A minibinder on the surface of the pseudouridine synthase RluF

The surface covered by the binder was made largely of loops. One long loop offered proline, other nonpolar side chains and scattered charges, and beside it lay a cluster of arginines extending onto a helix. It belonged to RluF, a dual-specificity RNA pseudouridine synthase from Burkholderiales, and the binder was a helical protein of 79 residues. All structures, and all gains and losses in binding, were computed rather than measured.

Target sequence: MTDDDTAIRLAKRVAELLCCSRREAELYIEGGWVQVDGRVVEEPPARVRSGQAVTVAPGARPQPIPPATLLWNHRAGDPIALPADGPQGGPQRVLRRQLAGQECVAPLERAASGLVVFTQDHRIGRRLVEEAALVEHEFNAEVRGRPSDAALRDLAMGARSLGCTACKASVSSHGDDVSGLRLAVKGWSGGLRAERWFRDAGLQLLALRRIRIGRIPLAGLEPGRWRFLAAHERF

Starting binder: MDIQEQVEDLLDQLLIKLNNPNATEEEAAEALREVEEKLGISLTEEQRREVVRRAMEIMREFRERLERRNGRYGGRRRR

A model of the two together, with the target as the first chain:
């Protein structure tokens, strides 16, 4: 008979290794600090045998992992999908639990570019969906030619007809071929087809980019890259 | 909403649902049926095949772009 074949909970093994409480051991495991035979194990209920190597990364902290929110600078035409690469600027470790159960909220259509939000945090979902009327979205658009003041008014009215609660549109740059517009929209819920929205106002949309949602700007995030919403940031 | 806008809506939702650049055509077809049910839109078989084809092409091009960005040109090569 061999008692070395008995598997025990990883959290028990980690608590013995680090001389810490079982709760602290679970936090180390959930935080991705623990490896079993060289592979990261994030699940505290995992079991280990006495012959398996259990290690803890240097600088480990026994802290809870809060629900994650992802900010993505979407390239026009790409699928609206969870990132397959690492975040811009870190952290170096992305936990599987941070990517699981992510929902896209206040979506852009695939043809538009700019900020896209995925979240597993119900507070963010409530803010961007249920409280959408309180959240301003800012867009830059490019249109063919020189839009009239009437076209800008029709564009703003069209947004309201499509379910937004407020929309302001202004020219940010004038050109003979292409003009830039700035749009500030409240009550954005997604599902709005931008080309049709602009066409109904007599405008030919060439590009649409969401550059801000509430207090969170796109600035600093490179096209096609993503980052976590920081703990101090609020929409 | 005309049929072309409905098809584009289905395509966009399908791409979100797949969330897997290595998805098979069969997986995409299954996911499309779920999206059709969610949106209340029914496609003909010809339209379904075209939507799946477009989705697979978009995902392939996206995957290739991501692989180039993640430094695959400066390091190990993968398909």
């Amino acid at each position: 008979m061999t008692d070395d074949d008995t598997a025990i909970r990883l959290a028990k093994r980690v608590a013995e290794l680090l001389c810490c409480s079982r709760r602290e051991a679970e936090l180390y495991i959930e935080g991705g600090w623990v490896q079993v035979d060289g592979r990261v194990v994030e699940e505290p209920p995992a079991r280990v045998r006495s012959g398996q190597a259990v290690t803890v990364a240097p600088g480990a902290r026994p802290q809870p992992i809060p629900p994650a929110t992802l900010l993505w600078n979407h390239r026009a035409g790409d699928p609206i999908a969870l990132p397959a690469d690492g975040p811009q600027g870190g952290p170096q470790r992305v936990l599987r639990r941070q990517l699981a159960g992510q929902e896209c909220v206040a979506p852009l259509e695939r043809a538009a570019s700019g900020l896209v939000v995925f979240t597993q945090d119900h507070r963010i979902g409530r803010r961007l969906v249920e409280e959408a009327a309180l959240v301003e979205h800012e867009f830059n658009a490019e249109v063919r030619g020189r839009p009239s003041d009437a076209a800008l008014r029709d564009l703003a009215m069209g947004a309201r007809s499509l379910g937004c609660t407020a929309c302001k549109a202004s020219v940010s740059s004038h050109g003979d071929d292409v003009s830039g517009l700035r749009l500030a929209v409240k009550g954005w819920s997604g599902g709005l087809r931008a080309e049709r929205w602009f066409r109904d106002a007599g405008l030919q949309l060439l590009a649409l980019r969401r550059i801000r949602i509430g207090r969170i700007p796109l600035a600093g995030l490179e096209p096609g890259r993503w980052r976590f919403l920081a703990a101090h940031e609020r929409f | 909403m005309d049929i072309q806008e409905q098809v584009e809506d289905l395509l966009d939702q399908l791409l979100i649902k797949l969330n897997n650049p290595n998805a098979t055509e069969e997986e995409a077809a299954e996911a499309l049926r779920e999206v059709e049910e969610k949106l209340g839109i029914s496609l003909t078989e010809e339209q379904r095949r075209e939507v799946v084809r477009r989705a697979m092409e978009i995902m392939r091009e996206f995957r290739e772009r991501l692989e180039r960005r993640n430094g695959r040109y400066g390091g190990r090569r993968r398909r």

The binder's first helix faced the target's Arg110, Arg193, Arg196 and Arg199 and reached Pro79 and Ile80 in the long loop. Its third helix lay along that loop. Each mutant was made from, and compared with, the best design so far, called the incumbent.

The first mutant combined Glu8→Asp and Leu15→Val in the first helix. Glu8 had formed a salt bridge with the target's Arg110 and a hydrogen bond to the backbone of Arg193, while Leu15 had rested on Pro79 and Arg110. The modelled interface deteriorated, and no reliable binding arrangement emerged. Both replacements were shorter and may have failed to reach their partners.

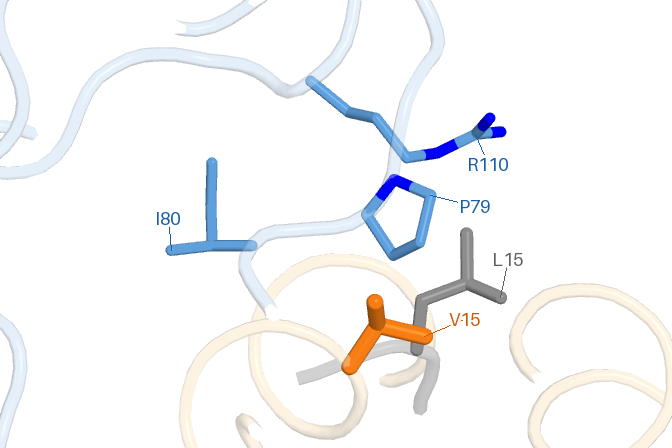
Leu15→Val near the target's Pro79, Ile80 and Arg110, with the old side chain in grey, the new in orange and target residues in blue. Here and below, any dashes link polar atoms that lie close in one sampled model; the discussion ignores those that don't recur across predictions.

Glu5→Arg was paired with Arg54→Phe. Glu5 had made salt bridges with the target's Arg196 and Arg199, and Arg54, in the third helix, had sat near the like charge of Arg110. Again the modelled interface deteriorated, leaving the binder's placement uncertain. A positive charge facing two arginines probably outweighed any relief from removing Arg54.

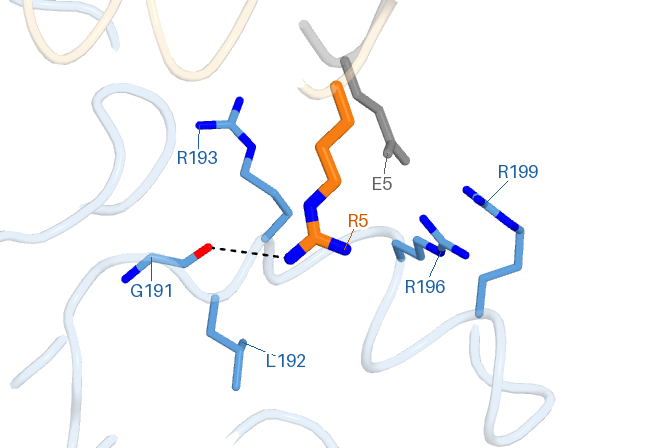
Glu5→Arg near the target's Arg193, Arg196 and Arg199.

Leu15→Ile came with Phe62→Lys, which replaced a third-helix ring lying against the target's Trp72, Asp78 and Pro79. The deterioration in the modelled interface was large, and the mutant could not be positioned with confidence. Both substitutions plausibly disturbed the nonpolar cover over Pro79.

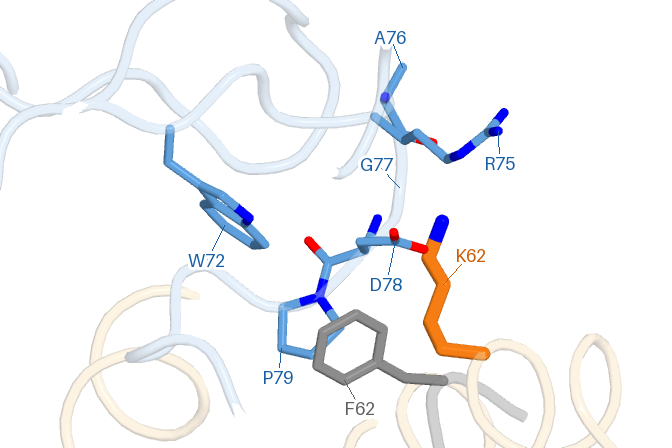
Phe62→Lys, laid onto the incumbent's pose, near the target's Trp72, Asp78 and Pro79.

Glu8→Trp and Asp12→Trp exchanged two acids that had both paired with the target's Arg110, Asp12 also pairing with Arg193. The modelled interface deteriorated sharply, with no dependable bound structure. Tryptophan can stack against arginine, but here two bulky rings apparently could not stand in for complementary charges.

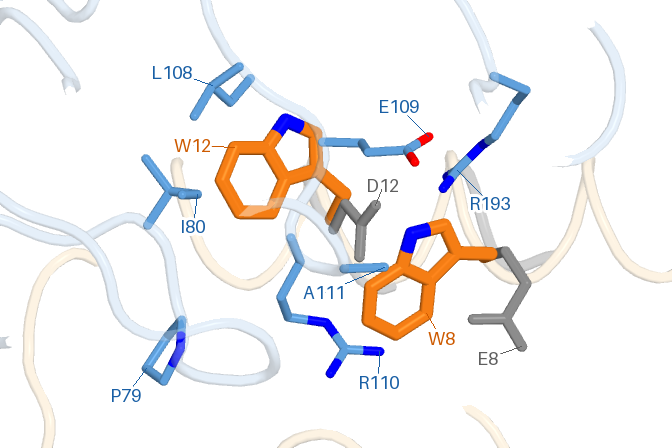
Glu8→Trp and Asp12→Trp, laid onto the incumbent's pose, near the target's Arg110 and Arg193.

Leu15→Phe altered only the side chain resting on the target's Pro79 and Arg110. The modelled interface improved, and this mutant became the incumbent. Phe15 kept both partners, and the binder's Ile58 now touched Arg110 too, although Asp12 lost its salt bridge to that arginine. A flat ring probably fitted more fully between the proline and the arginine's long side chain.

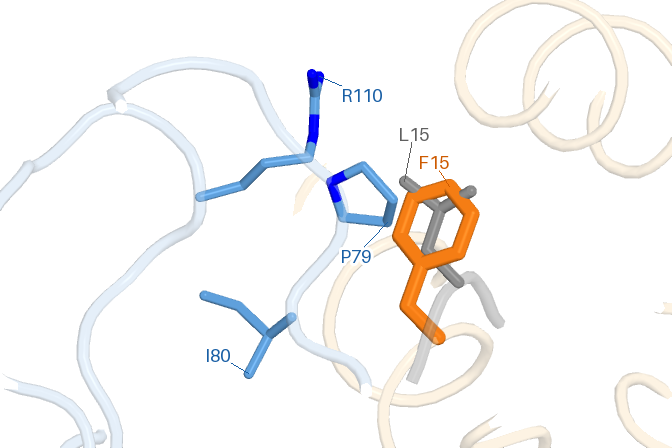
Leu15→Phe near the target's Pro79, Ile80 and Arg110.

Arg65→Glu and Asn70→Phe were introduced together in the third helix. Arg65 had paired with the target's Asp78, whereas Asn70 had no persistent partner. This time the modelled interface deteriorated. Glu65 found a salt bridge with Arg75, but Phe70 only grazed Arg225, and the binder's Arg69 lost a salt bridge with Asp85. That loss, or a poorly buried ring, may have been the cost.

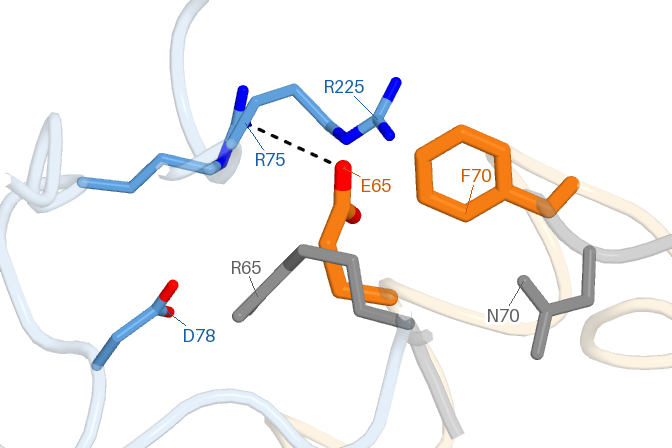
Arg65→Glu and Asn70→Phe near the target's Arg75, Asp78 and Arg225.

Phe15→Tyr added a hydroxyl to the ring lying on the target's Pro79 and Arg110. A marked deterioration of the modelled interface followed. Tyr15 retained both contacts and added Ile80, so the contacts did not explain the result. Possibly the hydroxyl was enclosed without a hydrogen-bond partner.

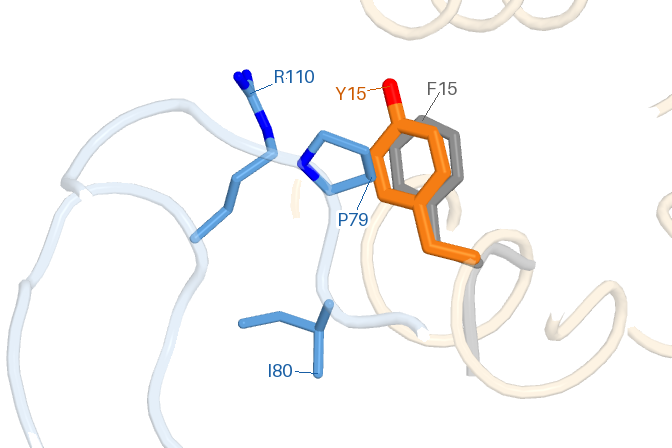
Phe15→Tyr near the target's Pro79, Ile80 and Arg110.

Phe62→Tyr was combined with Arg65→Glu. In the incumbent, Phe62 had touched the target's Asp78 and Pro79, and Arg65 had paired with Asp78. The modelled interface improved, and both substitutions joined Phe15 in a new incumbent. Tyr62 contacted Trp72, Asp78, Pro79 and Ala84 and made a hydrogen bond to the backbone of Ala84, while Glu65 paired with Arg75. The binder's Pro21 also met Ala84, though Asn19 no longer rested on Leu82. The new hydrogen bond may have anchored the loop, but neither substitution was tested alone.

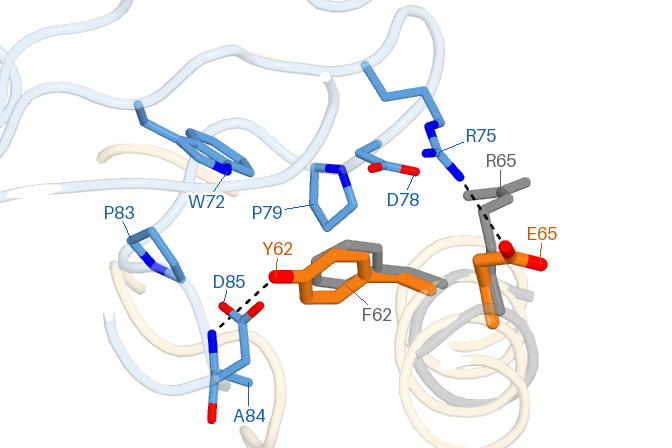
Phe62→Tyr and Arg65→Glu near the target's Trp72, Arg75, Asp78, Pro79 and Ala84.

Glu8→Phe put a ring in place of the acid paired with the target's Arg110. The modelled interface deteriorated greatly. Phe8 merely brushed Arg193, Asp12 switched its salt bridge from Arg193 to Arg110, and Tyr62 lost its hydrogen bond. One acid apparently could not serve both arginines as well as two had.

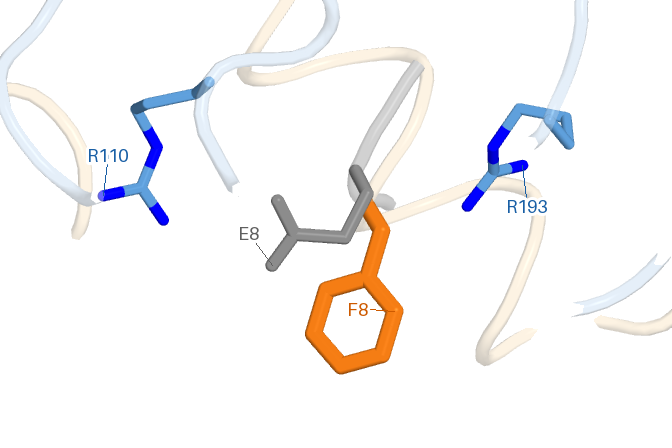
Glu8→Phe near the target's Arg110 and Arg193.

Phe15→Ile and Glu65→Gln replaced the ring on the target's Pro79 and Arg110 and the acid paired with Arg75. Together they caused a steep deterioration in the modelled interface. Ile15 reached only Pro79, and Gln65 made slight contact with Asp78. The Glu8 salt bridge and Tyr62 hydrogen bond also disappeared. Lost packing and lost charge pairing could both have contributed.

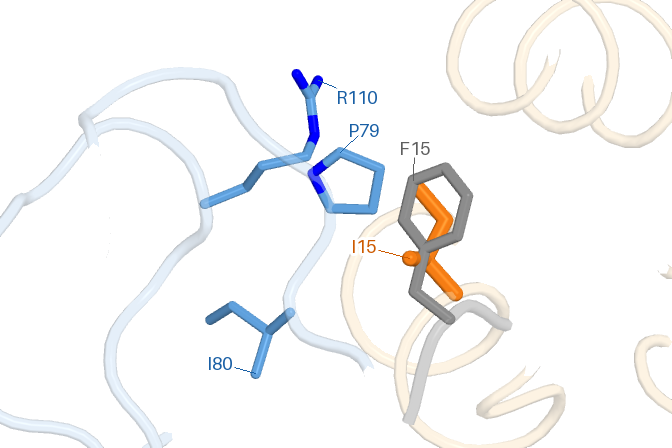
Phe15→Ile near the target's Pro79, Ile80 and Arg110.

Glu8→Met and Arg54→Lys changed two neighbours of the target's Arg110, one attracted to it and one of like charge. The modelled interface deteriorated severely. Met8 made a backbone hydrogen bond with Arg193, Lys54 had no lasting contact, and Tyr62 lost its hydrogen bond. Methionine approximated glutamate in length, which suggested that the missing charge mattered.

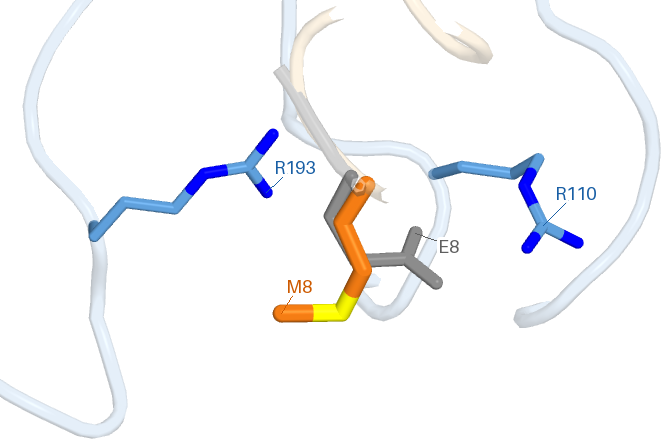
Glu8→Met near the target's Arg110 and Arg193.

Glu8→Arg was accompanied by Ile58→Thr. Glu8 had paired with the target's Arg110, and Ile58, in the third helix, had leaned on Pro79 and Arg110. Here the modelled interface deteriorated substantially. Arg8 formed a salt bridge with Glu195 but lay near the positive Arg193, and Thr58 touched only Pro79. Repulsion and thinner packing around Arg110 were both plausible causes.

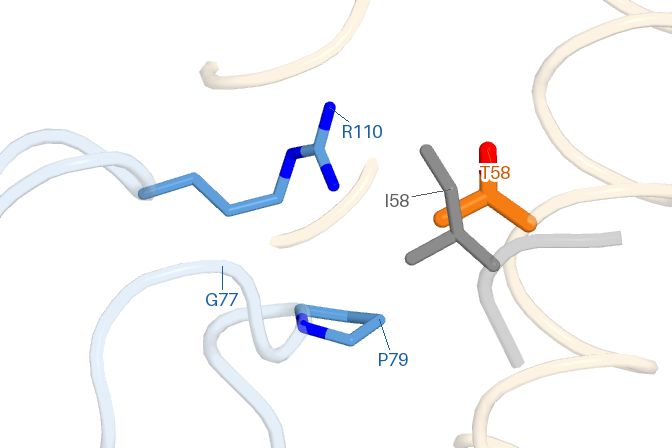
Ile58→Thr near the target's Gly77, Pro79 and Arg110.

Glu8→Leu and Tyr62→Gln replaced the acid paired with the target's Arg110 and the ring spanning Trp72, Asp78, Pro79 and Ala84. The result was a large deterioration of the modelled interface. Leu8 scarcely met Arg110 and Arg193, and Gln62 kept only Asp78 and Pro79. Asp12 regained its salt bridge with Arg110, but that seemingly could not offset weakening both helices' contacts.

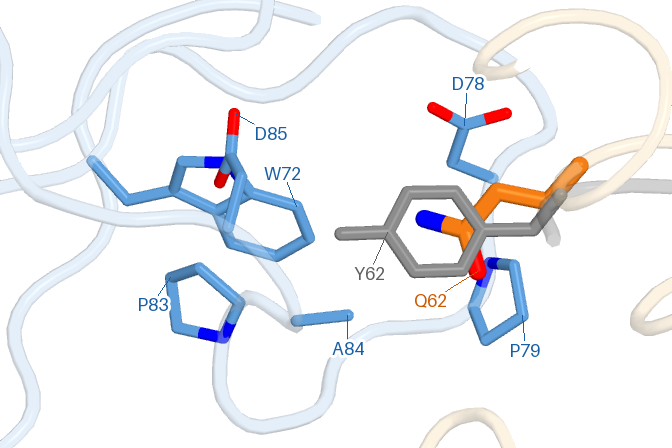
Tyr62→Gln near the target's Trp72, Asp78, Pro79 and Ala84.

Phe15→Trp enlarged the ring on the target's Pro79 and Arg110. The modelled interface deteriorated heavily. Trp15 kept both partners, but Ile58 lost contact with Arg110, Pro21 left Ala84, and Asp12 came near the target's negatively charged Glu109. The larger ring probably nudged the binder out of register.

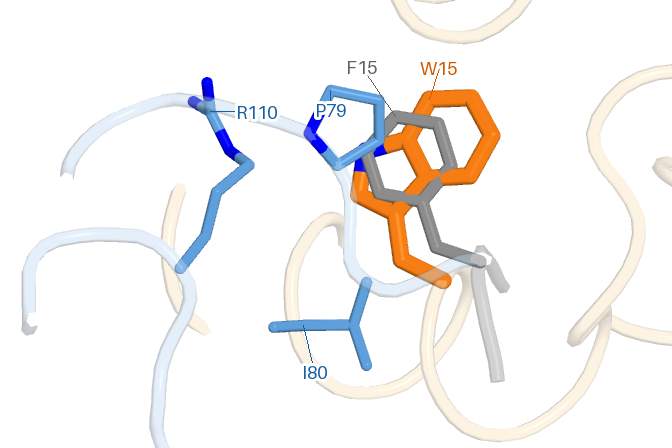
Phe15→Trp near the target's Pro79, Ile80 and Arg110.

Tyr62→His placed a smaller ring where tyrosine had touched the target's Trp72, Asp78 and Pro79 and bonded to the backbone of Ala84. The modelled interface deteriorated by a wide margin. His62 made a hydrogen bond to Asp78 and still touched Pro79, but reached neither Trp72 nor Ala84, and the binder's Leu66 lost Ala84 and Asp85. Histidine was probably too short to span the loop.

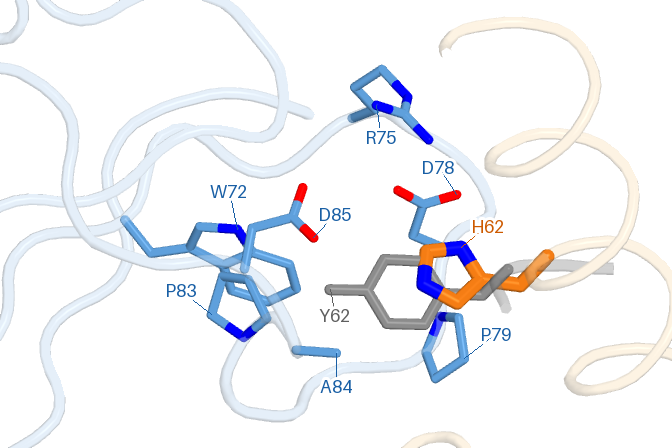
Tyr62→His near the target's Trp72, Asp78, Pro79 and Ala84.

The best design overall carried Leu15→Phe, Phe62→Tyr and Arg65→Glu. Its modelled interface was confidently predicted and greatly improved over that of the starting binder.

Final binder: MDIQEQVEDLLDQLFIKLNNPNATEEEAAEALREVEEKLGISLTEEQRREVVRRAMEIMREYREELERRNGRYGGRRRR

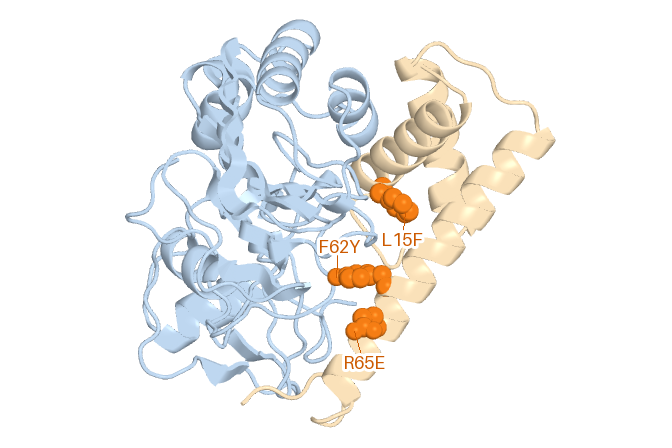
The final complex, with the target in pale blue, the binder in pale orange and the side chains that differ from the start as orange spheres.

The predictions favoured a binder that met the target's arginine cluster with acids and covered its long loop with well-fitted rings. Binder positions 5, 8, 9 and 12 supplied the acids. Every mutant lacking Glu8 fared worse, although only the phenylalanine replacement was tested alone. Position 15 favoured phenylalanine over leucine, tyrosine and tryptophan against the target's Pro79 and Arg110, with Ile58 packing alongside. Position 62 favoured a ring long enough to span the loop, and the best design combined tyrosine there, bonded to the Ala84 backbone, with Glu65 facing Arg75. The changes to avoid, on these predictions, were neutral or positive replacements for the acids facing the arginines, added bulk or a hydroxyl on Phe15, and smaller or non-aromatic side chains at position 62.